The binder covers a surface of HypA, a hydrogenase maturation factor from Corynebacterium, that centers on a helix bearing small, aromatic and basic side chains. Around the helix lie a largely nonpolar segment near the N-terminus, an acidic loop and part of a strand.

Target sequence: MASNLPIRVGDVHEVALATQLAAVVKRAAQGRPVARINVEIGALRQVVPASLHYAWRFVSRETSLEDSELALEFLPCIIRCDCGFEGGMNGEYSVLCPECGRPGTVIQGEEFRVIDIEVLRSR

Starting antibody Fv: VH: EVQLVQSGAEVKKPGSSVKVSCKASGGTLSNYGLSWVRQAPGQGLEWMGVIWVNPGYTNYAQKFQGRVTITADESTSTAYMELSSLRSEDTAVYYCAREKYGYLGFGYWGQGTLVTVSS VL: NFMLTQPHSVSESPGKTVTISCTRSSIDFDIYFVQWYQQRPGSAPTTVIFEDKKRPSGVPDRFSGSIDSSSNSASLTISGLKTEDEADYYCQSFDISAEVLVFGGGTKLTVL

Co-folded model of the target and the binder:
């Protein structure tokens, strides 16, 4: 980043995630051009779809990942509580059990993982 | 290929609401951002907001916050934009547009729906 | 939030070259990942440039895009102008900090 810029894109949460994602994808692709990357993201990661897509284009620009499509699938938060409750938290990012008020165990909602990649045929 | 077909023109009175539909064929709305963009007569394009059906994320331009609601029905592959408390300045053509390049660019546009607000 | 400023109109003769500017109002953000849309009268917009300078399939190579970081601006250049290029042109970008899309005010291109 140039030192005279007022705001650096590298300070954005989604840019850090996109950087981590790029490292994983480059290793999996083994030098092959990548067409599409399928990613699962849990609701508790609090990723804004537009911001991660923007960050991906920023991080991937002028690399082997340029022109790759980032396909996101978001998974809802599901908790399980010792009191017997198990369920989703409709529109909320709370992990507190609605029955007893104690923190539940998160059984879905923390994902950030590449499911697969689609590569282009090399010449 | 995705095609977006919008509902027909509407004439509304000030103070009422309008709900415009946008049906996708040849593709899904589930994991792609779908925006609504309007254009008043003789004016430029104005982004109103976006929905990502999965995970149900919506975001609205500040100008329309509190008056616009964007929804979708996955079973019919149809998105909706509802604008309330209409006034004459809301007379415009309303487009739906689905992203193809994330927020970086729309690849698919509906044909537009004229909404006329007059007393 | 930033604004994108375009000239209201430009004109040029068939066969010549025109450049349409798109200048960002705030120095807090770079002007990157600019899209350009063409809109003929009575029609929905169509994409002619995405991600600064990339062309969708079917768009002639006489349409080109560029970025000038020193002036915080983007440009659409149309060479070999044809009468069919007469249209309104809009630039568009994304404000990552505000998480909103921003359109320029539009430029009417007249081909005389």
């Amino acid at each position: 980043m140039a030192s005279n810029l007022p705001i650096r894109v590298g300070d954005v949460h989604e840019v850090a995630l996109a950087t981590q994602l790029a490292a994983v994808v480059k290793r999996a692709a083994q030098g092959r051009p990548v067409a599409r990357i399928n990613v699962e993201i849990g609701a508790l990661r609090q990723v804004v779809p537009a911001s991660l897509h923007y960050a991906w284009r920023f991080v991937s620009r002028e690399t082997s990942l340029e022109d790759s499509e980032l396909a996101l699938e978001f998974l809802p938060c599901i908790i399980r509580c010792d009191c017997g409750f198990e369920g989703g938290m409709n529109g909320e990012y709370s992990v507190l059990c609605p029955e007893c008020g104690r923190p539940g165990t998160v059984i879905q909602g923390e994902e950030f993982r590449v499911i697969d990649i689609e590569v282009l045929r090399s010449r | 290929e995705v095609q977006l077909v919008q509902s027909g023109a509407e004439v509304k009175k000030p103070g009422s609401s309008v709900k415009v539909s946008c049906k996708a064929s040849g593709g899904t709305l589930s994991n792609y951002g779908l925006s609504w963009v309007r254009q008043a007569p003789g004016q430029g394009l104005e982004w109103m907001g976006v929905i990502w059906v999965n995970p149900g994320y919506t975001n609205y331009a500040q100008k329309f916050q509190g008056r616009v609601t964007i929804t979708a029905d996955e079973s019919t592959s149809t998105a909706y934009m509802e604008l309330s408390s209409l006034r004459s300045e809301d007379t415009a053509v309303y487009y739906c547009a689905r992203e193809k390049y994330g927020y970086l660019g729309f690849g698919y546009w509906g044909q537009g729906t004229l909404v006329t607000v007059s007393s | 939030n930033f604004m994108l400023t375009q000239p209201h109109s430009v004109s040029e003769s068939p066969g010549k070259t025109v450049t349409i500017s798109c200048t960002r109002s705030s120095i807090d953000f770079d002007i990157y990942f600019v899209q350009w849309y063409q809109q003929r009268p009575g029609s929905a917009p169509t994409t002619v440039i995405f991600e600064d300078k990339k062309r969708p399939s079917g768009v002639p190579d006489r349409f080109s895009g560029s970025i000038d970081s020193s002036s915080n601006s983007a440009s659409l250049t149309i060479s070999g102008l044809k009468t069919e290029d007469e249209a309104d042109y809009y630039c568009q970008s994304f404000d990552i900090s505000a998480e909103v899309l921003v359109f320029g005010g539009g430029t009417k291109l007249t081909v005389l």

Every structure and binding effect described here is a computational prediction, not a measurement. Binder residues are marked HC (heavy chain) or LC (light chain), and unmarked residues belong to the target. Numbering is sequential along each chain.

At the start, CDR-H2 lies against target V48, P49 and F74, while the light chain follows the helix from A50 to R61. Each trial is compared with the parent sequence, the best design up to that point.

## Trial 1: LC E99S

With LC E99S in CDR-L3, predicted affinity is essentially unchanged. The glutamate rests against target V48, whereas the shorter serine makes a hydrogen bond to S51. The two interactions appear to be of similar value, and the substitution is not kept.

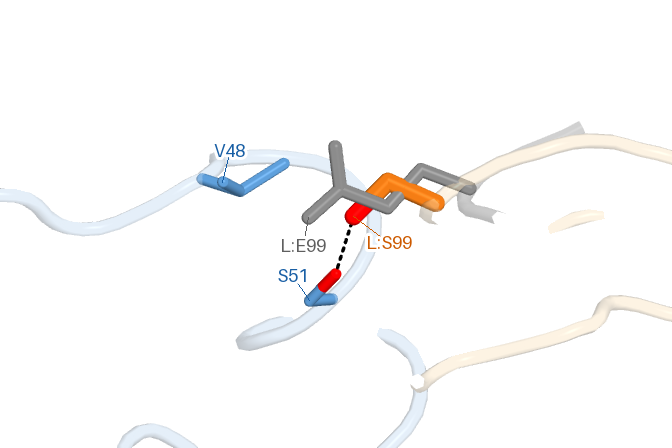
LC E99S beside target V48 and S51, with the old side chain in gray, the new one in orange and target residues in blue. The close-ups each come from a single predicted structure, whose polar contacts are dashed; only those that persist from model to model count as bonds in the text.

## Trial 2: HC P55D + HC Y103F

Predicted affinity falls sharply with HC P55D + HC Y103F. In the parent sequence, the CDR-H2 proline sits against target F74, and the CDR-H3 tyrosine has no stable target contact. The variant cannot be placed reliably, so its contacts are unknown. Replacing a rigid, nonpolar ring with a charge beside F74 is a plausible cost, but either substitution could be responsible. Both are dropped.

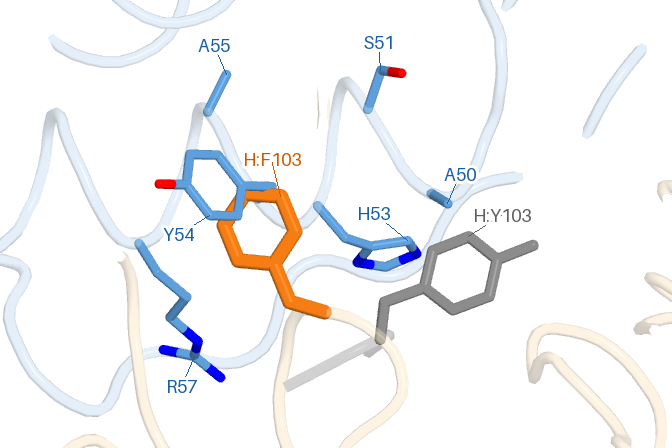
HC Y103F, overlaid on the parent pose, with target A50, S51, H53, Y54, A55 and R57.

## Trial 3: HC N54S + LC D52S

HC N54S + LC D52S makes predicted affinity rise. In CDR-H2, the asparagine grazes target E73 and F74, and the serine grazes only F74. In CDR-L2, the aspartate's salt bridge to R61 disappears with no replacement. Elsewhere, LC I31 gains contact with V9, and LC E51 comes near the similarly charged E66.

The added nonpolar contact may help, and an exposed salt bridge can be worth little, but these contacts do not clearly explain the gain. Both substitutions enter the parent sequence.

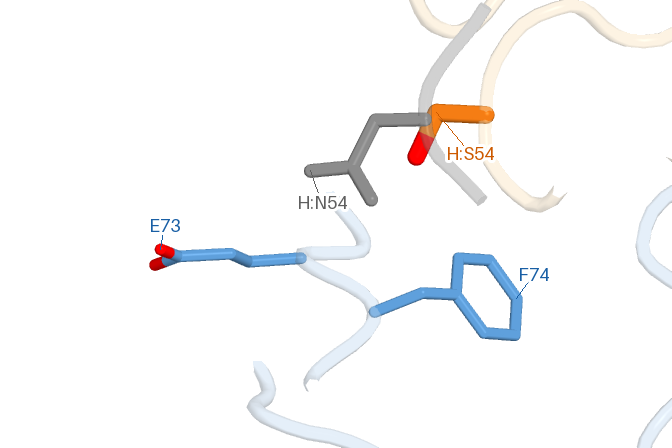
HC N54S with target E73 and F74.

## Trial 4: HC Y57G + LC E51D

Combining HC Y57G + LC E51D brings a large fall in predicted affinity. Beforehand, HC Y57 in CDR-H2 covers target V48 and P49, and LC E51 in CDR-L2 forms a salt bridge with R57. No dependable pose emerges for the variant. Glycine removes the aromatic surface and aspartate shortens the acid's reach, so each could contribute. The parent sequence stands.

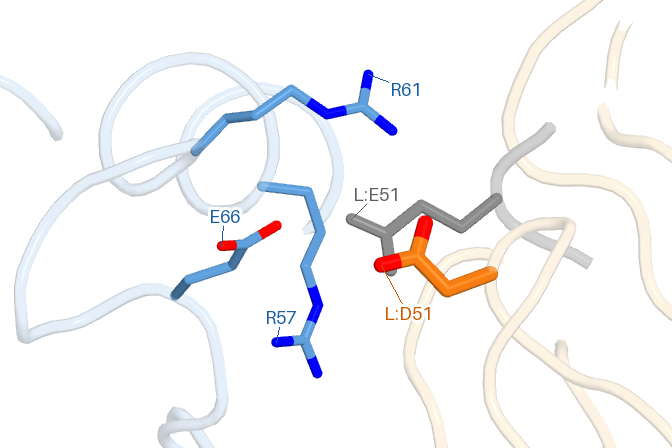
LC E51D with target R57, R61 and E66.

## Trial 5: HC Y57R

For HC Y57R alone, predicted affinity falls steeply. The tyrosine ring that covers target V48 and P49 gives way to a flexible, charged side chain, and the binder's placement becomes uncertain. This single substitution shows that the position matters, probably because valine and proline offer nonpolar surface and nothing to offset a charge. The tyrosine stays.

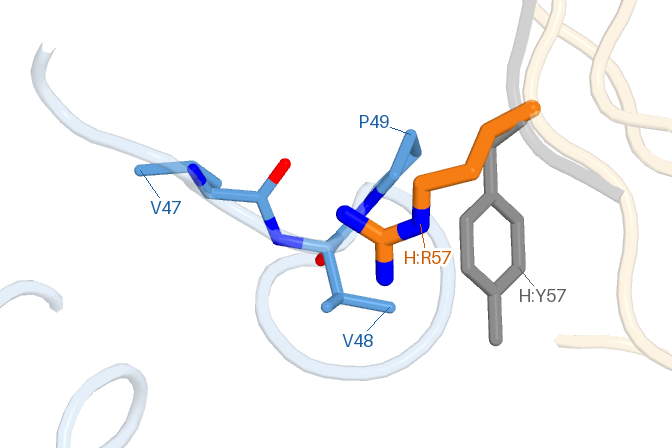
HC Y57R, overlaid on the parent pose, with target V47, V48 and P49.

## Trial 6: LC F94Y

Predicted affinity rises with LC F94Y in CDR-L3. Phenylalanine already lies against target A50 and Y54. Tyrosine preserves both contacts, extends them to S51 and forms a hydrogen bond with that serine. The likely benefit is a hydroxyl that finds a polar partner while the ring keeps its place on the helix. LC K54 also ceases to sit near the like charge of R57. The substitution is carried forward.

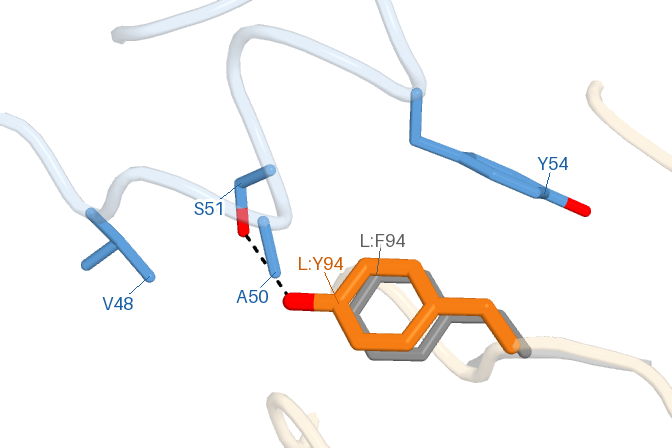
LC F94Y with target V48, A50, S51 and Y54.

## Trial 7: HC Y101P + LC D28E

The pair HC Y101P + LC D28E gives a rise in predicted affinity. In CDR-H3, a tyrosine with no consistent target contact becomes a proline that brushes E69, and the neighboring HC G102 gains a backbone hydrogen bond to R57. In CDR-L1, the longer acid extends a marginal contact with I7 to R8 and V9. LC E51 is no longer close to the acidic E66 and D67, while LC I96 loses contact with Y54.

Proline may shape the loop for the new hydrogen bond, and reduced repulsion may help, although neither substitution is tested alone. Both join the parent sequence.

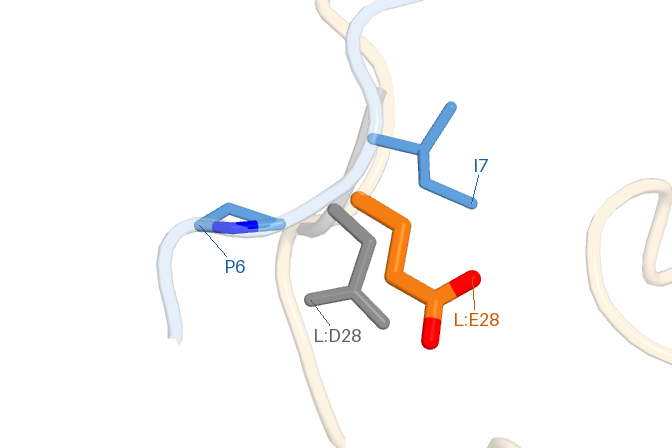
LC D28E with target P6 and I7.

## Trial 8: HC L104G + LC Y94F

With HC L104G + LC Y94F, predicted affinity falls. The CDR-H3 leucine lies against target Y54 and R57, and glycine keeps neither contact. LC F94 still meets A50, S51 and Y54 but lacks the hydrogen bond. New contacts from LC K54 to E66 and LC I96 to Y54 evidently do not compensate. Trial 6 suggests that the missing hydroxyl accounts for some of the loss, while the leucine's share is unknown. Neither substitution is kept.

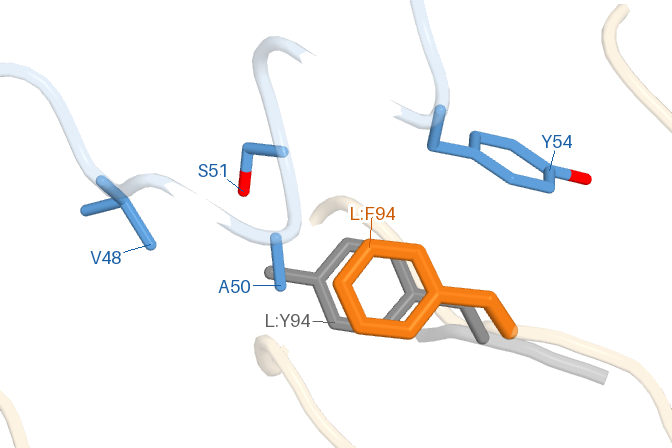
LC Y94F with target V48, A50, S51 and Y54.

## Trial 9: LC E28F

LC E28F leaves predicted affinity about level. The glutamate only skims target I7, R8 and V9, whereas phenylalanine settles against L5 and P6. Elsewhere, HC Y32 in CDR-H1 loses its hydrogen bond to E69. The gain and loss may cancel, or this edge of the site may contribute little. The parent sequence retains its glutamate.

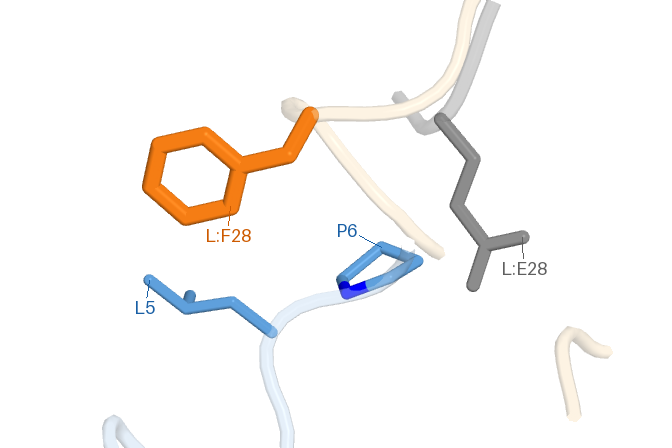
LC E28F with target L5 and P6, the parent binder overlaid on the new pose.

## Trial 10: HC Y57F + LC Y94E

A large fall in predicted affinity follows HC Y57F + LC Y94E. HC F57 still covers target V48 and P49. LC E94 keeps only Y54, giving up A50, S51 and the hydrogen bond. The binder also shifts: LC Y32 replaces LC I31 against F58, and LC I96 moves from V12 and S51 to Y54.

Since the heavy-chain ring holds its contacts, the likelier cause is a carboxylate where an aromatic ring met the helix, though the trial does not separate the two. Both are discarded.

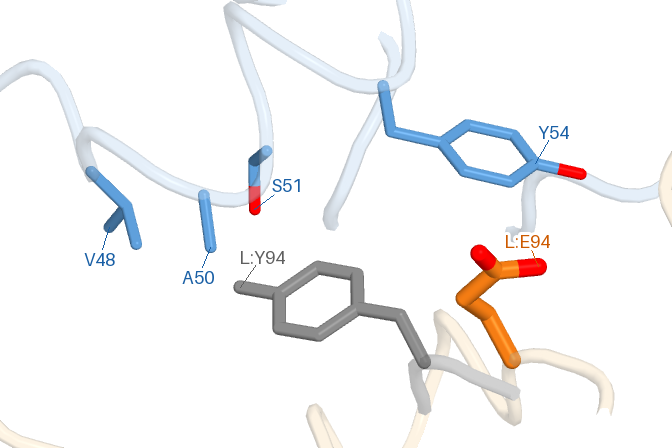
LC Y94E with target V48, A50, S51 and Y54.

## Trial 11: HC Y57A + HC G102D

Predicted affinity falls with HC Y57A + HC G102D. Alanine still touches target P49 but no longer reaches V48. HC D102 preserves the glycine's backbone hydrogen bond to R57. The lost nonpolar contact offers one explanation, but aspartate could also strain CDR-H3 or be unwelcome near the target's acidic residues. The pair is not carried forward.

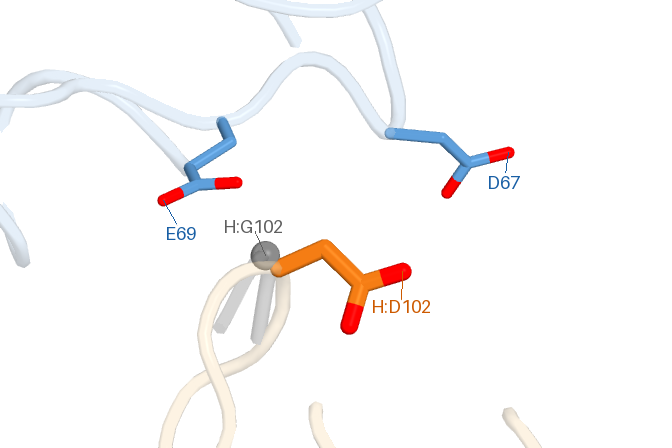
HC G102D with target D67 and E69.

## Trial 12: HC L104E + LC F33D

Under HC L104E + LC F33D, predicted affinity falls far below that of the parent sequence. Both acids form salt bridges with target R57. However, HC E104 loses the leucine's contact with Y54, and LC D33 in CDR-L1 gives up a ring that spanned Y54, R57, F58 and R61. LC I96 regains Y54.

Two acids sharing one arginine probably cannot repay the lost nonpolar burial and the cost of shedding their water. Their individual effects are unresolved, and neither is kept.

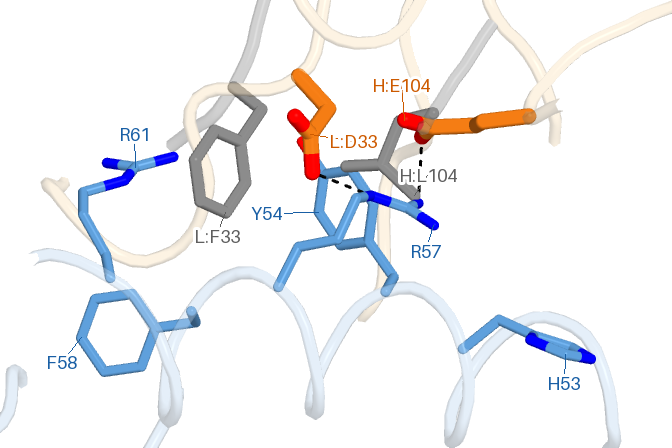
HC L104E + LC F33D with target H53, Y54, R57, F58 and R61.

## Trial 13: LC F29V

Predicted affinity holds roughly steady with LC F29V in CDR-L1. The phenylalanine leans on target I7, while valine makes only glancing contact with V12. LC I96 picks up Y54, and HC Y32 loses its hydrogen bond to E69. As in trial 9, contacts with the N-terminal segment seem exchangeable at little cost. The parent sequence is unchanged.

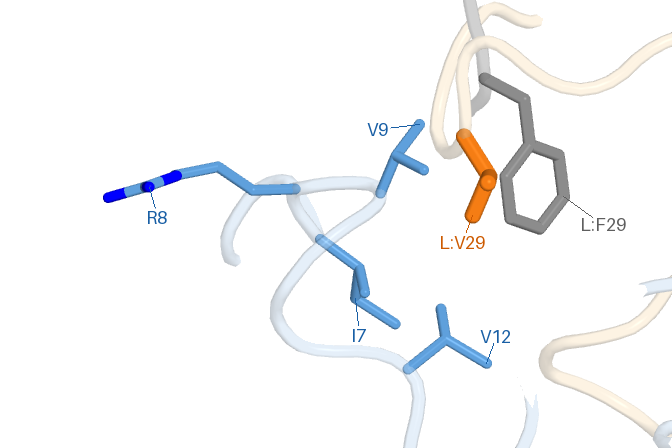
LC F29V with target I7, R8, V9 and V12.

## Trial 14: LC Y94L

LC Y94L causes predicted affinity to fall. Leucine retains target Y54 but loses A50 and S51, including the hydrogen bond. LC I31 also leaves F58, while LC K54 gains contact with E66 and LC I96 with Y54. Nonpolar character alone appears insufficient here without the reach of the ring and its hydroxyl. The tyrosine is retained.

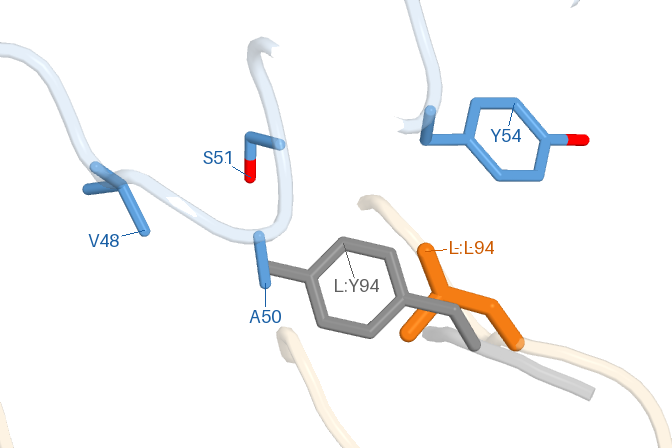
LC Y94L with target V48, A50, S51 and Y54.

## The resulting design and the target's preferences

The best design is the one from trial 7, carrying HC N54S + HC Y101P + LC D28E + LC D52S + LC F94Y. Its predicted affinity is far above that of the start, and its interface is modelled with confidence.

Final sequence: VH: EVQLVQSGAEVKKPGSSVKVSCKASGGTLSNYGLSWVRQAPGQGLEWMGVIWVSPGYTNYAQKFQGRVTITADESTSTAYMELSSLRSEDTAVYYCAREKPGYLGFGYWGQGTLVTVSS VL: NFMLTQPHSVSESPGKTVTISCTRSSIEFDIYFVQWYQQRPGSAPTTVIFESKKRPSGVPDRFSGSIDSSSNSASLTISGLKTEDEADYYCQSYDISAEVLVFGGGTKLTVL

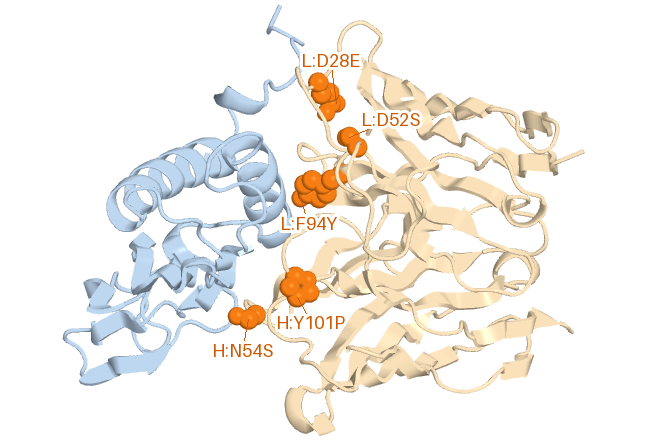
The whole final complex, with the target in pale blue, the binder in pale orange and the side chains that differ from the start as orange spheres.

The predictions favor aromatic and nonpolar coverage of the central helix, supported by well-placed hydrogen bonds. The clearest preference is LC Y94, which covers target A50 and Y54, bonds to S51, and outranks both phenylalanine and leucine. HC Y57 covers V48 and P49, with HC W52 and HC P55 extending that patch to H53 and F74. LC F33 and HC L104 supply a ring and an aliphatic side chain against Y54 and R57, although the evidence for them comes from paired substitutions.

The favored design also has HC P101 beside the backbone hydrogen bond from HC G102 to R57, serines at HC 54 and LC 52, and LC K54 paired with target E66 and D67. LC 28, LC 29 and LC 99 tolerate the alternatives tried.

The predictions argue against arginine at HC 57 and, less directly, against very small residues there, an acid at LC 94 or glycine at HC 104. They also disfavor trading the nonpolar contacts of LC F33 and HC L104 for salt bridges to R57.